# Designing a minibinder for a bacterial four-helix bundle protein

Target sequence: MNDELKTNQHSALSTQSSAKPQVSAELKITDRSFSFSVRVVKLCQFLENKDRVSKTLANQLLRSGTSIGANIEEAQAGQSKADFIAKMSIARKEARETHYWLRLLKESEIVSEAQLSEVINEADEIIRILTAIVKTSQTRNSNAR

Starting binder sequence: SLIELIEEYADSNDDDDWEGHEFDQLFGQLALSFYKEADGDYSEESIRKFLEKKASQLKPKARKVFEKNMDEIVELMKDVLED

Here is the predicted structure of the unmutated complex.
Amino acid sequence: MNDELKTNQHSALSTQSSAKPQVSAELKITDRSFSFSVRVVKLCQFLENKDRVSKTLANQLLRSGTSIGANIEEAQAGQSKADFIAKMSIARKEARETHYWLRLLKESEIVSEAQLSEVINEADEIIRILTAIVKTSQTRNSNAR
Amino acid sequence: SLIELIEEYADSNDDDDWEGHEFDQLFGQLALSFYKEADGDYSEESIRKFLEKKASQLKPKARKVFEKNMDEIVELMKDVLED
Repeated sequence: MNDELKTNQHSALSTQSSAKPQVSAELKITDRSFSFSVRVVKLCQFLENKDRVSKTLANQLLRSGTSIGANIEEAQAGQSKADFIAKMSIARKEARETHYWLRLLKESEIVSEAQLSEVINEADEIIRILTAIVKTSQTRNSNAR
Repeated sequence: SLIELIEEYADSNDDDDWEGHEFDQLFGQLALSFYKEADGDYSEESIRKFLEKKASQLKPKARKVFEKNMDEIVELMKDVLED
């Protein structure tokens, strides 16, 4: 049951492990948040079939975890700095909620720390990126320019 | 890498002043990278050393624009890391 998250990583790496040209794409917040959303979906599929408590937490995790990338995507289409700040702020709120659900799954032992440590760390990093984006956008609000 | 992202941004923009939400998003990733490397030392000196190291790894065009904007980037990092 715990191998699905790892198995996907392994099959991709075995074909081109030493020459992947994906670094800049992996660092963009839009790509990070989309990849994170995929990992959340797979985790929720696993949880859906465990028990009633796991299924209930999966529903919460799925909503918040996929909303991060959705709001970041909407921010790219925004026409104003204020709209960008608003959408990125919502994404940050959803990332904080998602981080809470993931920690809850770990601390309640529904999912092992070994299985969750990477996705919890990625959620933390996404929160840090979004915090920096929002603060900088607020500081550089274009009304003065 | 972060260097590739900085160069991609510099190649896409003719503006000497890095502005707009594309810069804000690049800055978010730059700030995370500094946070991970700083080992708790968020002084302006530490920030400048980090940024100078990144600048030294950039191609000439990107380096020139990055160095021109460095004082602003330093102030933004101080603001983000302040609280």

All structures and binding changes described here are computational predictions, not measurements.

## Round 1: His21Pro

Binder His21, early in helix 2, rests against target Phe84. What happens with proline there?

Result: Predicted affinity rises, and this design becomes the template, the base for further substitutions. Pro21 still meets Phe84, though binder Gln29 loses contact with target Leu27. Proline's rigid ring may steady the start of the helix while offering Phe84 a nonpolar surface.

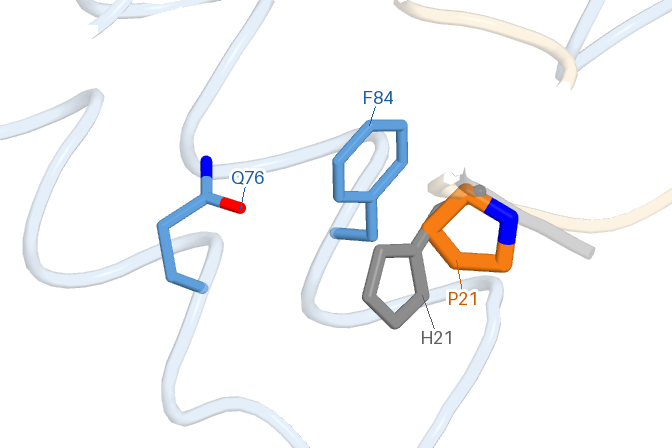
His21Pro beside target Gln76 and Phe84, with the old side chain gray, the new one orange and target residues blue. Throughout, dashed lines are the polar contacts of just the one model drawn; some don't hold up in repeat predictions, and the text doesn't count them.

## Round 2: Glu19Ser + Phe27Tyr

Binder Glu19, in a loop, grazes target Arg140, and Phe27 in helix 2 lies on target Ala132 and Thr136. How do serine and tyrosine fare?

Result: The pair is predicted to weaken binding greatly and is dropped. Both residues keep the same partners, and binder Glu4 gains target Val23, so the contacts do not explain the decline.

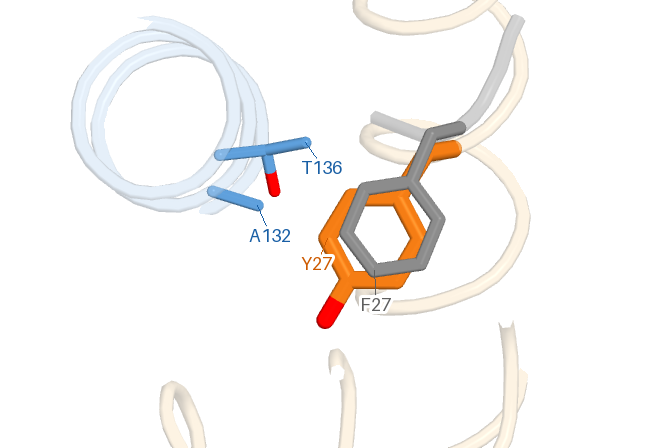
Phe27Tyr with target Ala132 and Thr136.

## Round 3: Gln29Lys + Glu72Arg

Binder Gln29 brushes target Glu26, Leu27, Arg32 and Ile129, while Glu72 in helix 4 forms a salt bridge with target Arg140. What if both become positively charged?

Result: Predicted affinity falls sharply, and the template stands. The variant cannot be placed reliably on the target. Each new charge could be repelled by a nearby target arginine, but their effects cannot be separated.

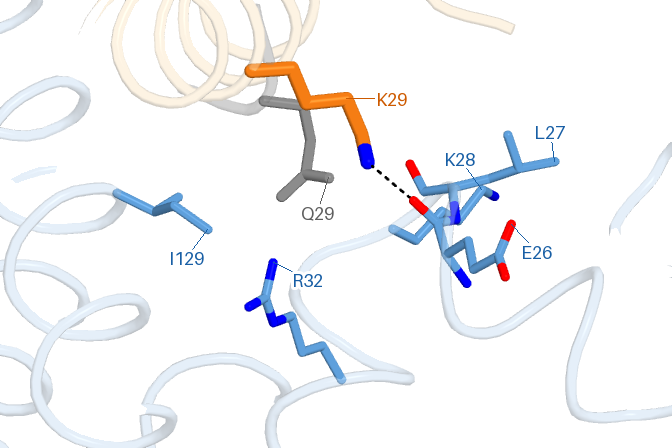
Gln29Lys near target Glu26, Leu27, Lys28, Arg32 and Ile129.

## Round 4: Pro21Ala + Asp24Asn

Binder Pro21 touches target Phe84, and Asp24, along the same helix, hydrogen-bonds to target Ser137. What do alanine and asparagine do?

Result: The combination is computed to be highly unfavorable and is discarded. Its binding geometry is uncertain. Losing proline's rigidity, aspartate's charge or both could be responsible.

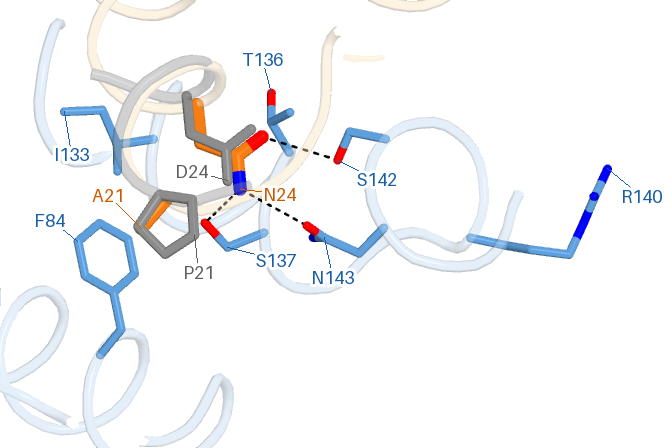
Pro21Ala + Asp24Asn near target Phe84, Ser137 and Arg140.

## Round 5: Tyr35Phe + Lys36Gln

Farther along helix 2, binder Tyr35 leans on and hydrogen-bonds to target Arg128, while Lys36 makes a salt bridge with target Glu125. What follows from removing the hydroxyl and the charge?

Result: The modelled interface deteriorates badly, so neither substitution is kept. Phe35 touches Arg128 without the hydrogen bond, and Gln36 offers Glu125 only a neutral hydrogen bond. Either lost interaction may matter.

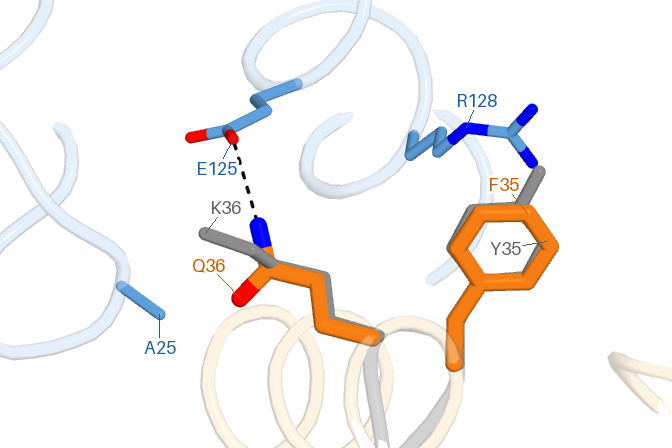
Tyr35Phe + Lys36Gln with target Glu125 and Arg128.

## Round 6: Phe27Val

Binder Phe27 covers target Ala132 and Thr136. How does a smaller hydrophobic residue compare?

Result: The variant is predicted to bind far more weakly and is set aside. Val27 reaches only Thr136, and binder Leu32 loses target Glu125, although binder Asp24 and Leu76 gain contacts. Valine is probably too short to cover this patch, and it suits helices less well.

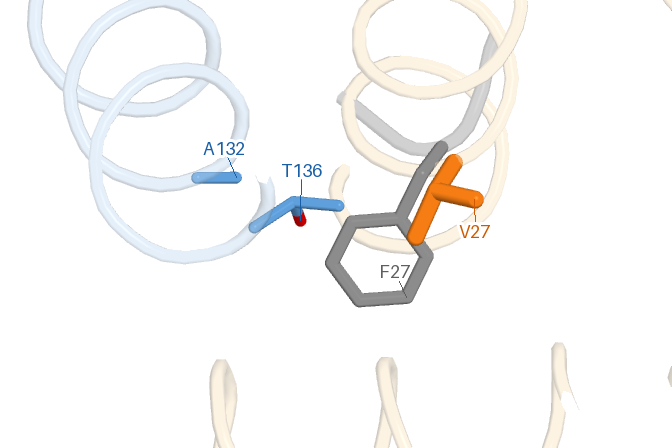
Phe27Val with target Ala132 and Thr136.

## Round 7: Phe27Glu + Glu72Val

Binder Phe27 sits over target Ala132 and Thr136, and Glu72 pairs with target Arg140. What if the first turns acidic and the second nonpolar?

Result: A steep fall in predicted affinity leaves the template unchanged. Glu27 loses Ala132, and Val72 only skims Arg140. Binder Leu76 picks up target Thr139 and Arg140, apparently too little to offset the lost ring and salt bridge.

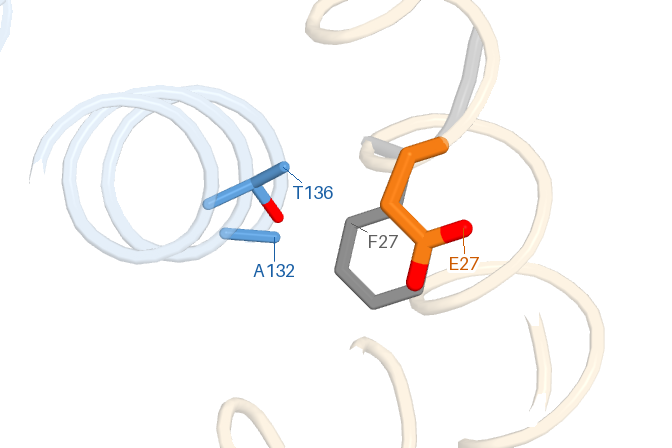
Phe27Glu with target Ala132 and Thr136.

## Round 8: Phe27Thr

What if threonine replaces the binder ring that spans target Ala132 and Thr136?

Result: This is predicted to weaken binding severely and is not adopted. No dependable bound arrangement emerges. Like valine, threonine is short and branched, which suggests that the patch needs a broader nonpolar surface.

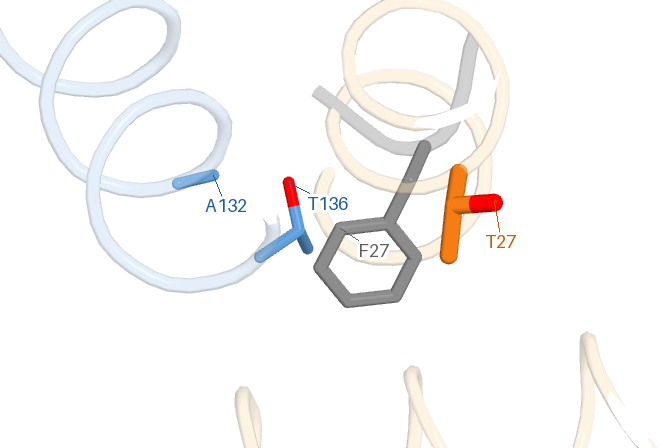
Phe27Thr near target Ala132 and Thr136.

## Round 9: Asp24Met

Binder Asp24 touches and hydrogen-bonds to target Ser137. What does methionine do in its place?

Result: Predicted affinity is essentially unchanged, and the template keeps Asp24. Met24 gives up the hydrogen bond but nestles against target Phe84, Ile133 and Ser137. The added hydrophobic contact may roughly repay the polar loss.

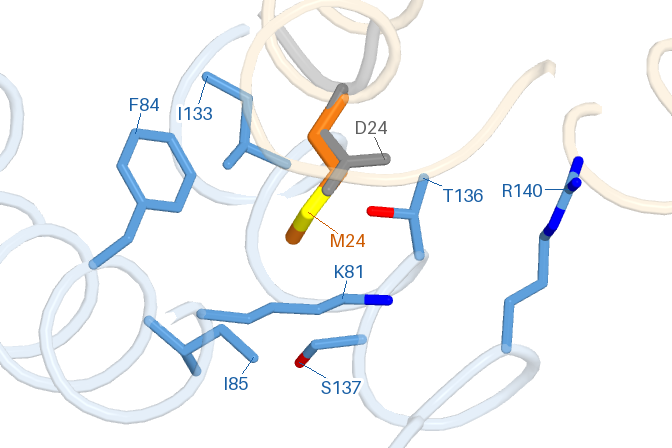
Asp24Met with target Phe84, Ile133 and Ser137.

## Round 10: Asp24Glu + Leu76Glu

Binder Asp24 bonds to target Ser137, and Leu76 in helix 4 rests on target Thr136. How does glutamate fare at both positions?

Result: The modelled interface deteriorates, and the pair is dropped. Glu24 keeps the hydrogen bond, adds a salt bridge to target Lys81 and touches Thr136 and Arg140. Glu76 hydrogen-bonds to Thr136. These gains may not cover the cost of shielding charges from water or losing leucine's packing.

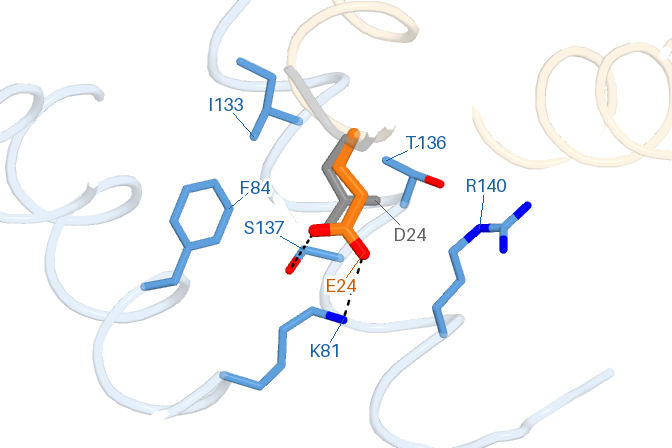
Asp24Glu with target Lys81, Thr136, Ser137 and Arg140.

## Round 11: Asp24His

What if histidine replaces binder Asp24, the hydrogen-bond partner of target Ser137?

Result: The design is predicted to bind more weakly, so Asp24 stays. His24 touches target Phe84, Ser137 and Arg140, and its hydrogen bond goes to Thr136 instead. The stiff ring may match neither aspartate's polar fit nor methionine's flexible packing.

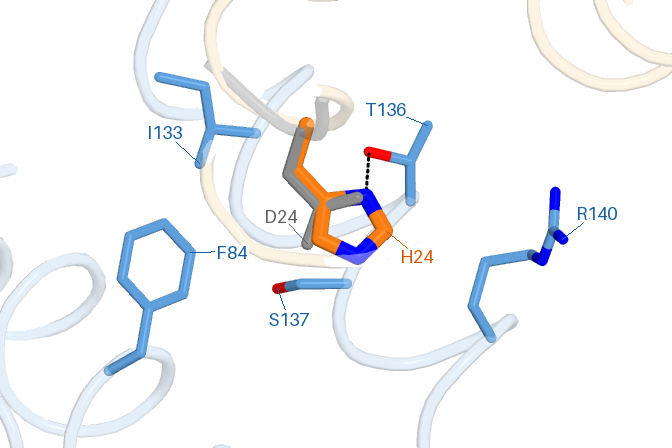
Asp24His with target Phe84, Thr136, Ser137 and Arg140.

## Round 12: Pro21Tyr

Binder Pro21 lies against target Phe84. How does an aromatic residue compare?

Result: Predicted affinity falls, and proline remains. Tyr21 also meets Phe84, and binder Asp24 even gains salt bridges to target Lys81 and Arg140. The contacts do not account for the loss, but proline's edge over both histidine and tyrosine hints at a backbone effect.

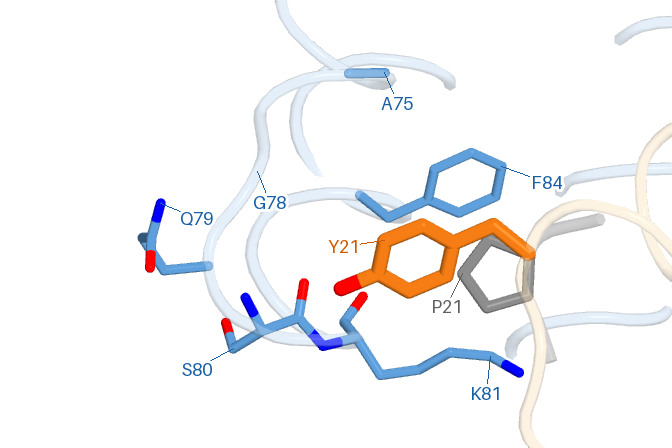
Pro21Tyr near target Lys81 and Phe84.

## Round 13: Leu32Thr

Binder Leu32, in helix 2, fits against target Glu125, Arg128 and Ile129. What happens with threonine?

Result: The substitution is computed to be strongly unfavorable and is discarded. Thr32 holds only Ile129, and binder Phe27 loses target Ala132, though binder Val80 gains a backbone hydrogen bond with target Lys135. Leucine's longer nonpolar side chain probably helps seat the helix.

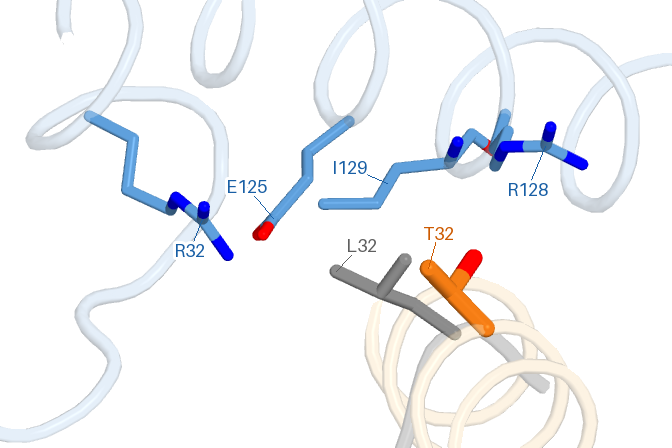
Leu32Thr with target Glu125, Arg128 and Ile129.

## Round 14: Gly28Arg

Binder Gly28, midway along helix 2, makes only faint contact with target Ile129, Ala132 and Ile133. What does arginine do here?

Result: Predicted affinity plunges, and glycine stays. The variant has no trustworthy placement on the target. A long, charged side chain probably cannot fit where the helix passes so close to a hydrophobic surface.

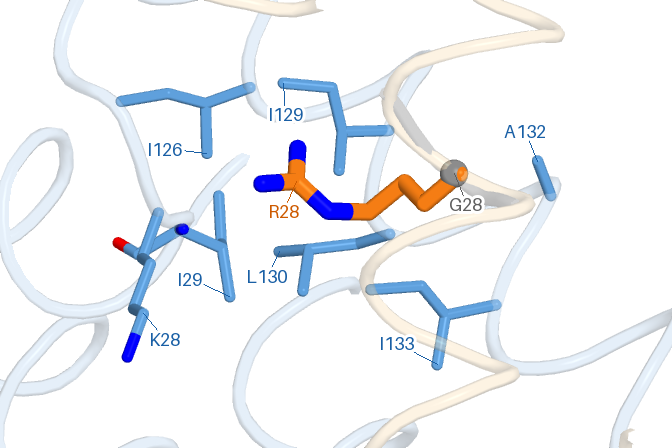
Gly28Arg laid onto the earlier design's pose, near target Ile129, Ala132 and Ile133.

## Round 15: Val65Lys

Binder Val65, in helix 4, makes no lasting contact with the target. What is the effect of lysine?

Result: It is predicted to strengthen binding and joins the template. Lys65 also stays clear of the target, but binder Gln29 regains target Leu27. The benefit is presumably indirect, perhaps because lysine favors a helix more than valine does.

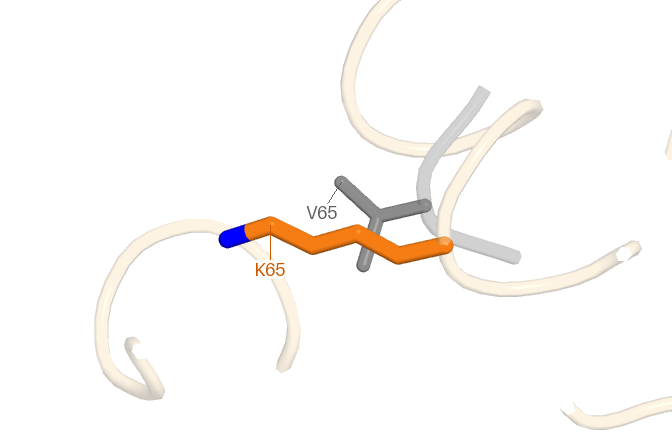
Val65Lys, with no target residue close enough to be drawn.

## Round 16: Glu4Asp + Gln25Met

Binder Glu4, in helix 1, grazes target Val23 and Ser24. Gln25, in helix 2, sits among target Ile29, Phe84, Met88 and Ile133 and hydrogen-bonds to Gln76. How do aspartate and methionine fare?

Result: The pair is predicted to weaken binding and is not kept. Asp4 drifts out of contact, while Met25 loses Ile29 and the hydrogen bond. Binder Asp24 trades its Ser137 bond for contact with Phe84, and Gln29 loses target Leu27. The missing hydrogen bonds may contribute, though neither substitution is isolated.

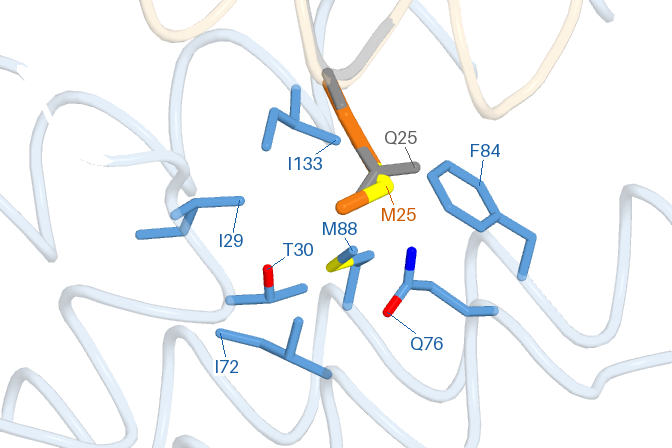
Gln25Met with target Ile29, Gln76, Phe84, Met88 and Ile133.

## Round 17: Leu5Tyr + Leu81Phe

Binder Leu5, in helix 1, touches the target's loop residues Leu27 and Lys28, while Leu81 in helix 4 has no consistent target partner. What if both become aromatic?

Result: The modelled interface improves, and both enter the template. Tyr5 keeps the same partners, and Phe81 still has none. Binder Gln29 gains a hydrogen bond to target Arg32, and Leu76 reaches target Thr139. The larger rings may adjust how the helices sit, but neither can be credited alone.

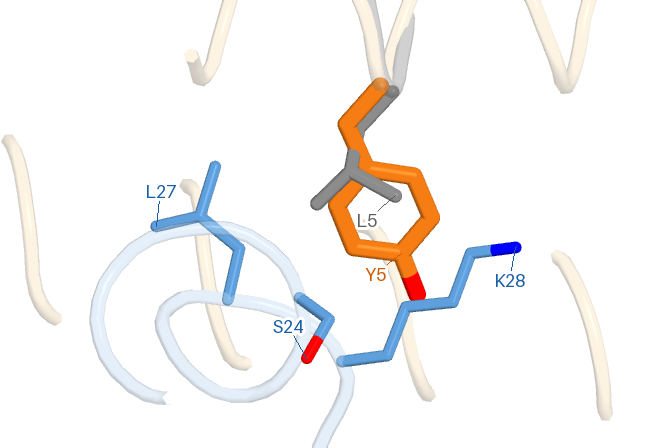
Leu5Tyr with target Ser24, Leu27 and Lys28.

## Round 18: Gln25Leu

Binder Gln25 hydrogen-bonds to target Gln76 amid Ile29, Phe84, Met88 and Ile133. How does leucine compare?

Result: The variant is predicted to bind more weakly, so glutamine stays. Leu25 touches only Gln76 and Phe84, with no hydrogen bond. Binder Phe23 gains target Arg140, while Leu76 loses Thr139. Together with the methionine variant, this suggests that the largely hydrophobic pocket prefers reach combined with a polar tip.

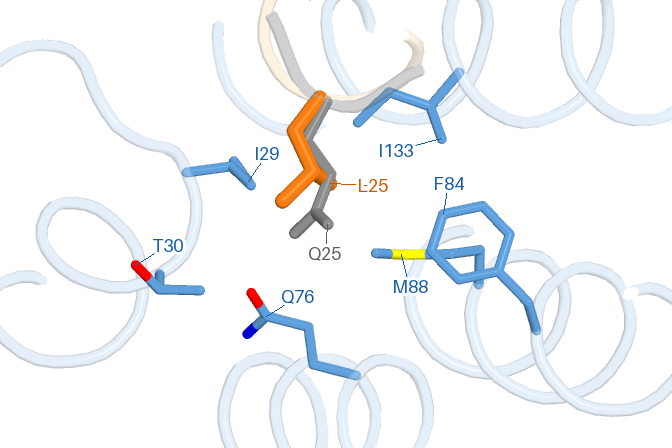
Gln25Leu with target Ile29, Gln76, Phe84, Met88 and Ile133.

## Round 19: Phe23Asn

Binder Phe23, in helix 2, only brushes target Arg140. What happens with asparagine?

Result: Predicted affinity falls steeply, and the substitution is dropped. Asn23 brushes Arg140 too, but binder Glu19 loses its salt bridge to that residue, Phe27 loses target Ala132, and Lys36 loses packing against target Glu125. Such scattered losses suggest that Phe23 supports the binder's own shape.

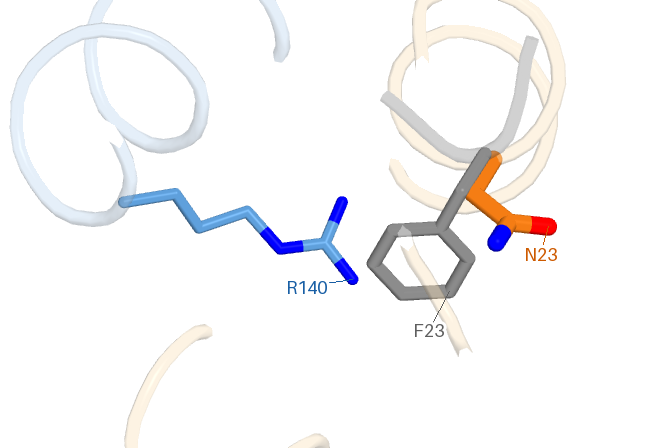
Phe23Asn with target Arg140.

## The best design

The best design comes from round 17 and carries Leu5Tyr + His21Pro + Val65Lys + Leu81Phe. It is predicted to bind far more tightly than the starting binder, with a confidently modelled interface.

Final binder sequence: SLIEYIEEYADSNDDDDWEGPEFDQLFGQLALSFYKEADGDYSEESIRKFLEKKASQLKPKARKKFEKNMDEIVELMKDVFED

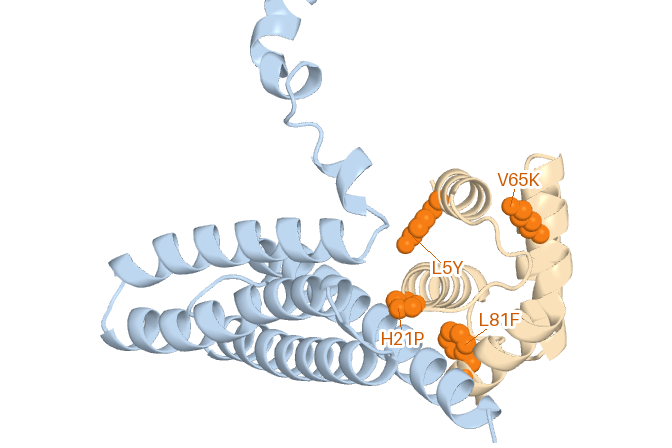
The whole final complex, with the target pale blue, the binder pale orange and side chains that differ from the start as orange spheres.

## What this target wants from a binder

The predictions favor an interface carried by binder helix 2. They favor proline at 21 beside target Phe84, glutamine at 25 reaching target Gln76, phenylalanine at 27 over target Ala132 and Thr136, glycine at 28, and leucine at 32 against target Glu125, Arg128 and Ile129. Position 24 accepts aspartate or methionine about equally.

Around this core, the favored design matches the target's charges: binder Glu8 meets Lys28, Glu19 and Glu72 meet Arg140, and Lys36 meets Glu125, while Tyr35 hydrogen-bonds to Arg128. None of these was tested alone. Residues with little or no target contact also count, with the predictions favoring Phe23, Lys65 and, together with Tyr5, Phe81.

The predictions argue against short side chains at binder positions 27 and 32, a bulky charge at 28, nonpolar replacements at 25, histidine at 24 and asparagine at 23. They also caution against judging by new contacts, since several variants gain some while their predicted affinity falls.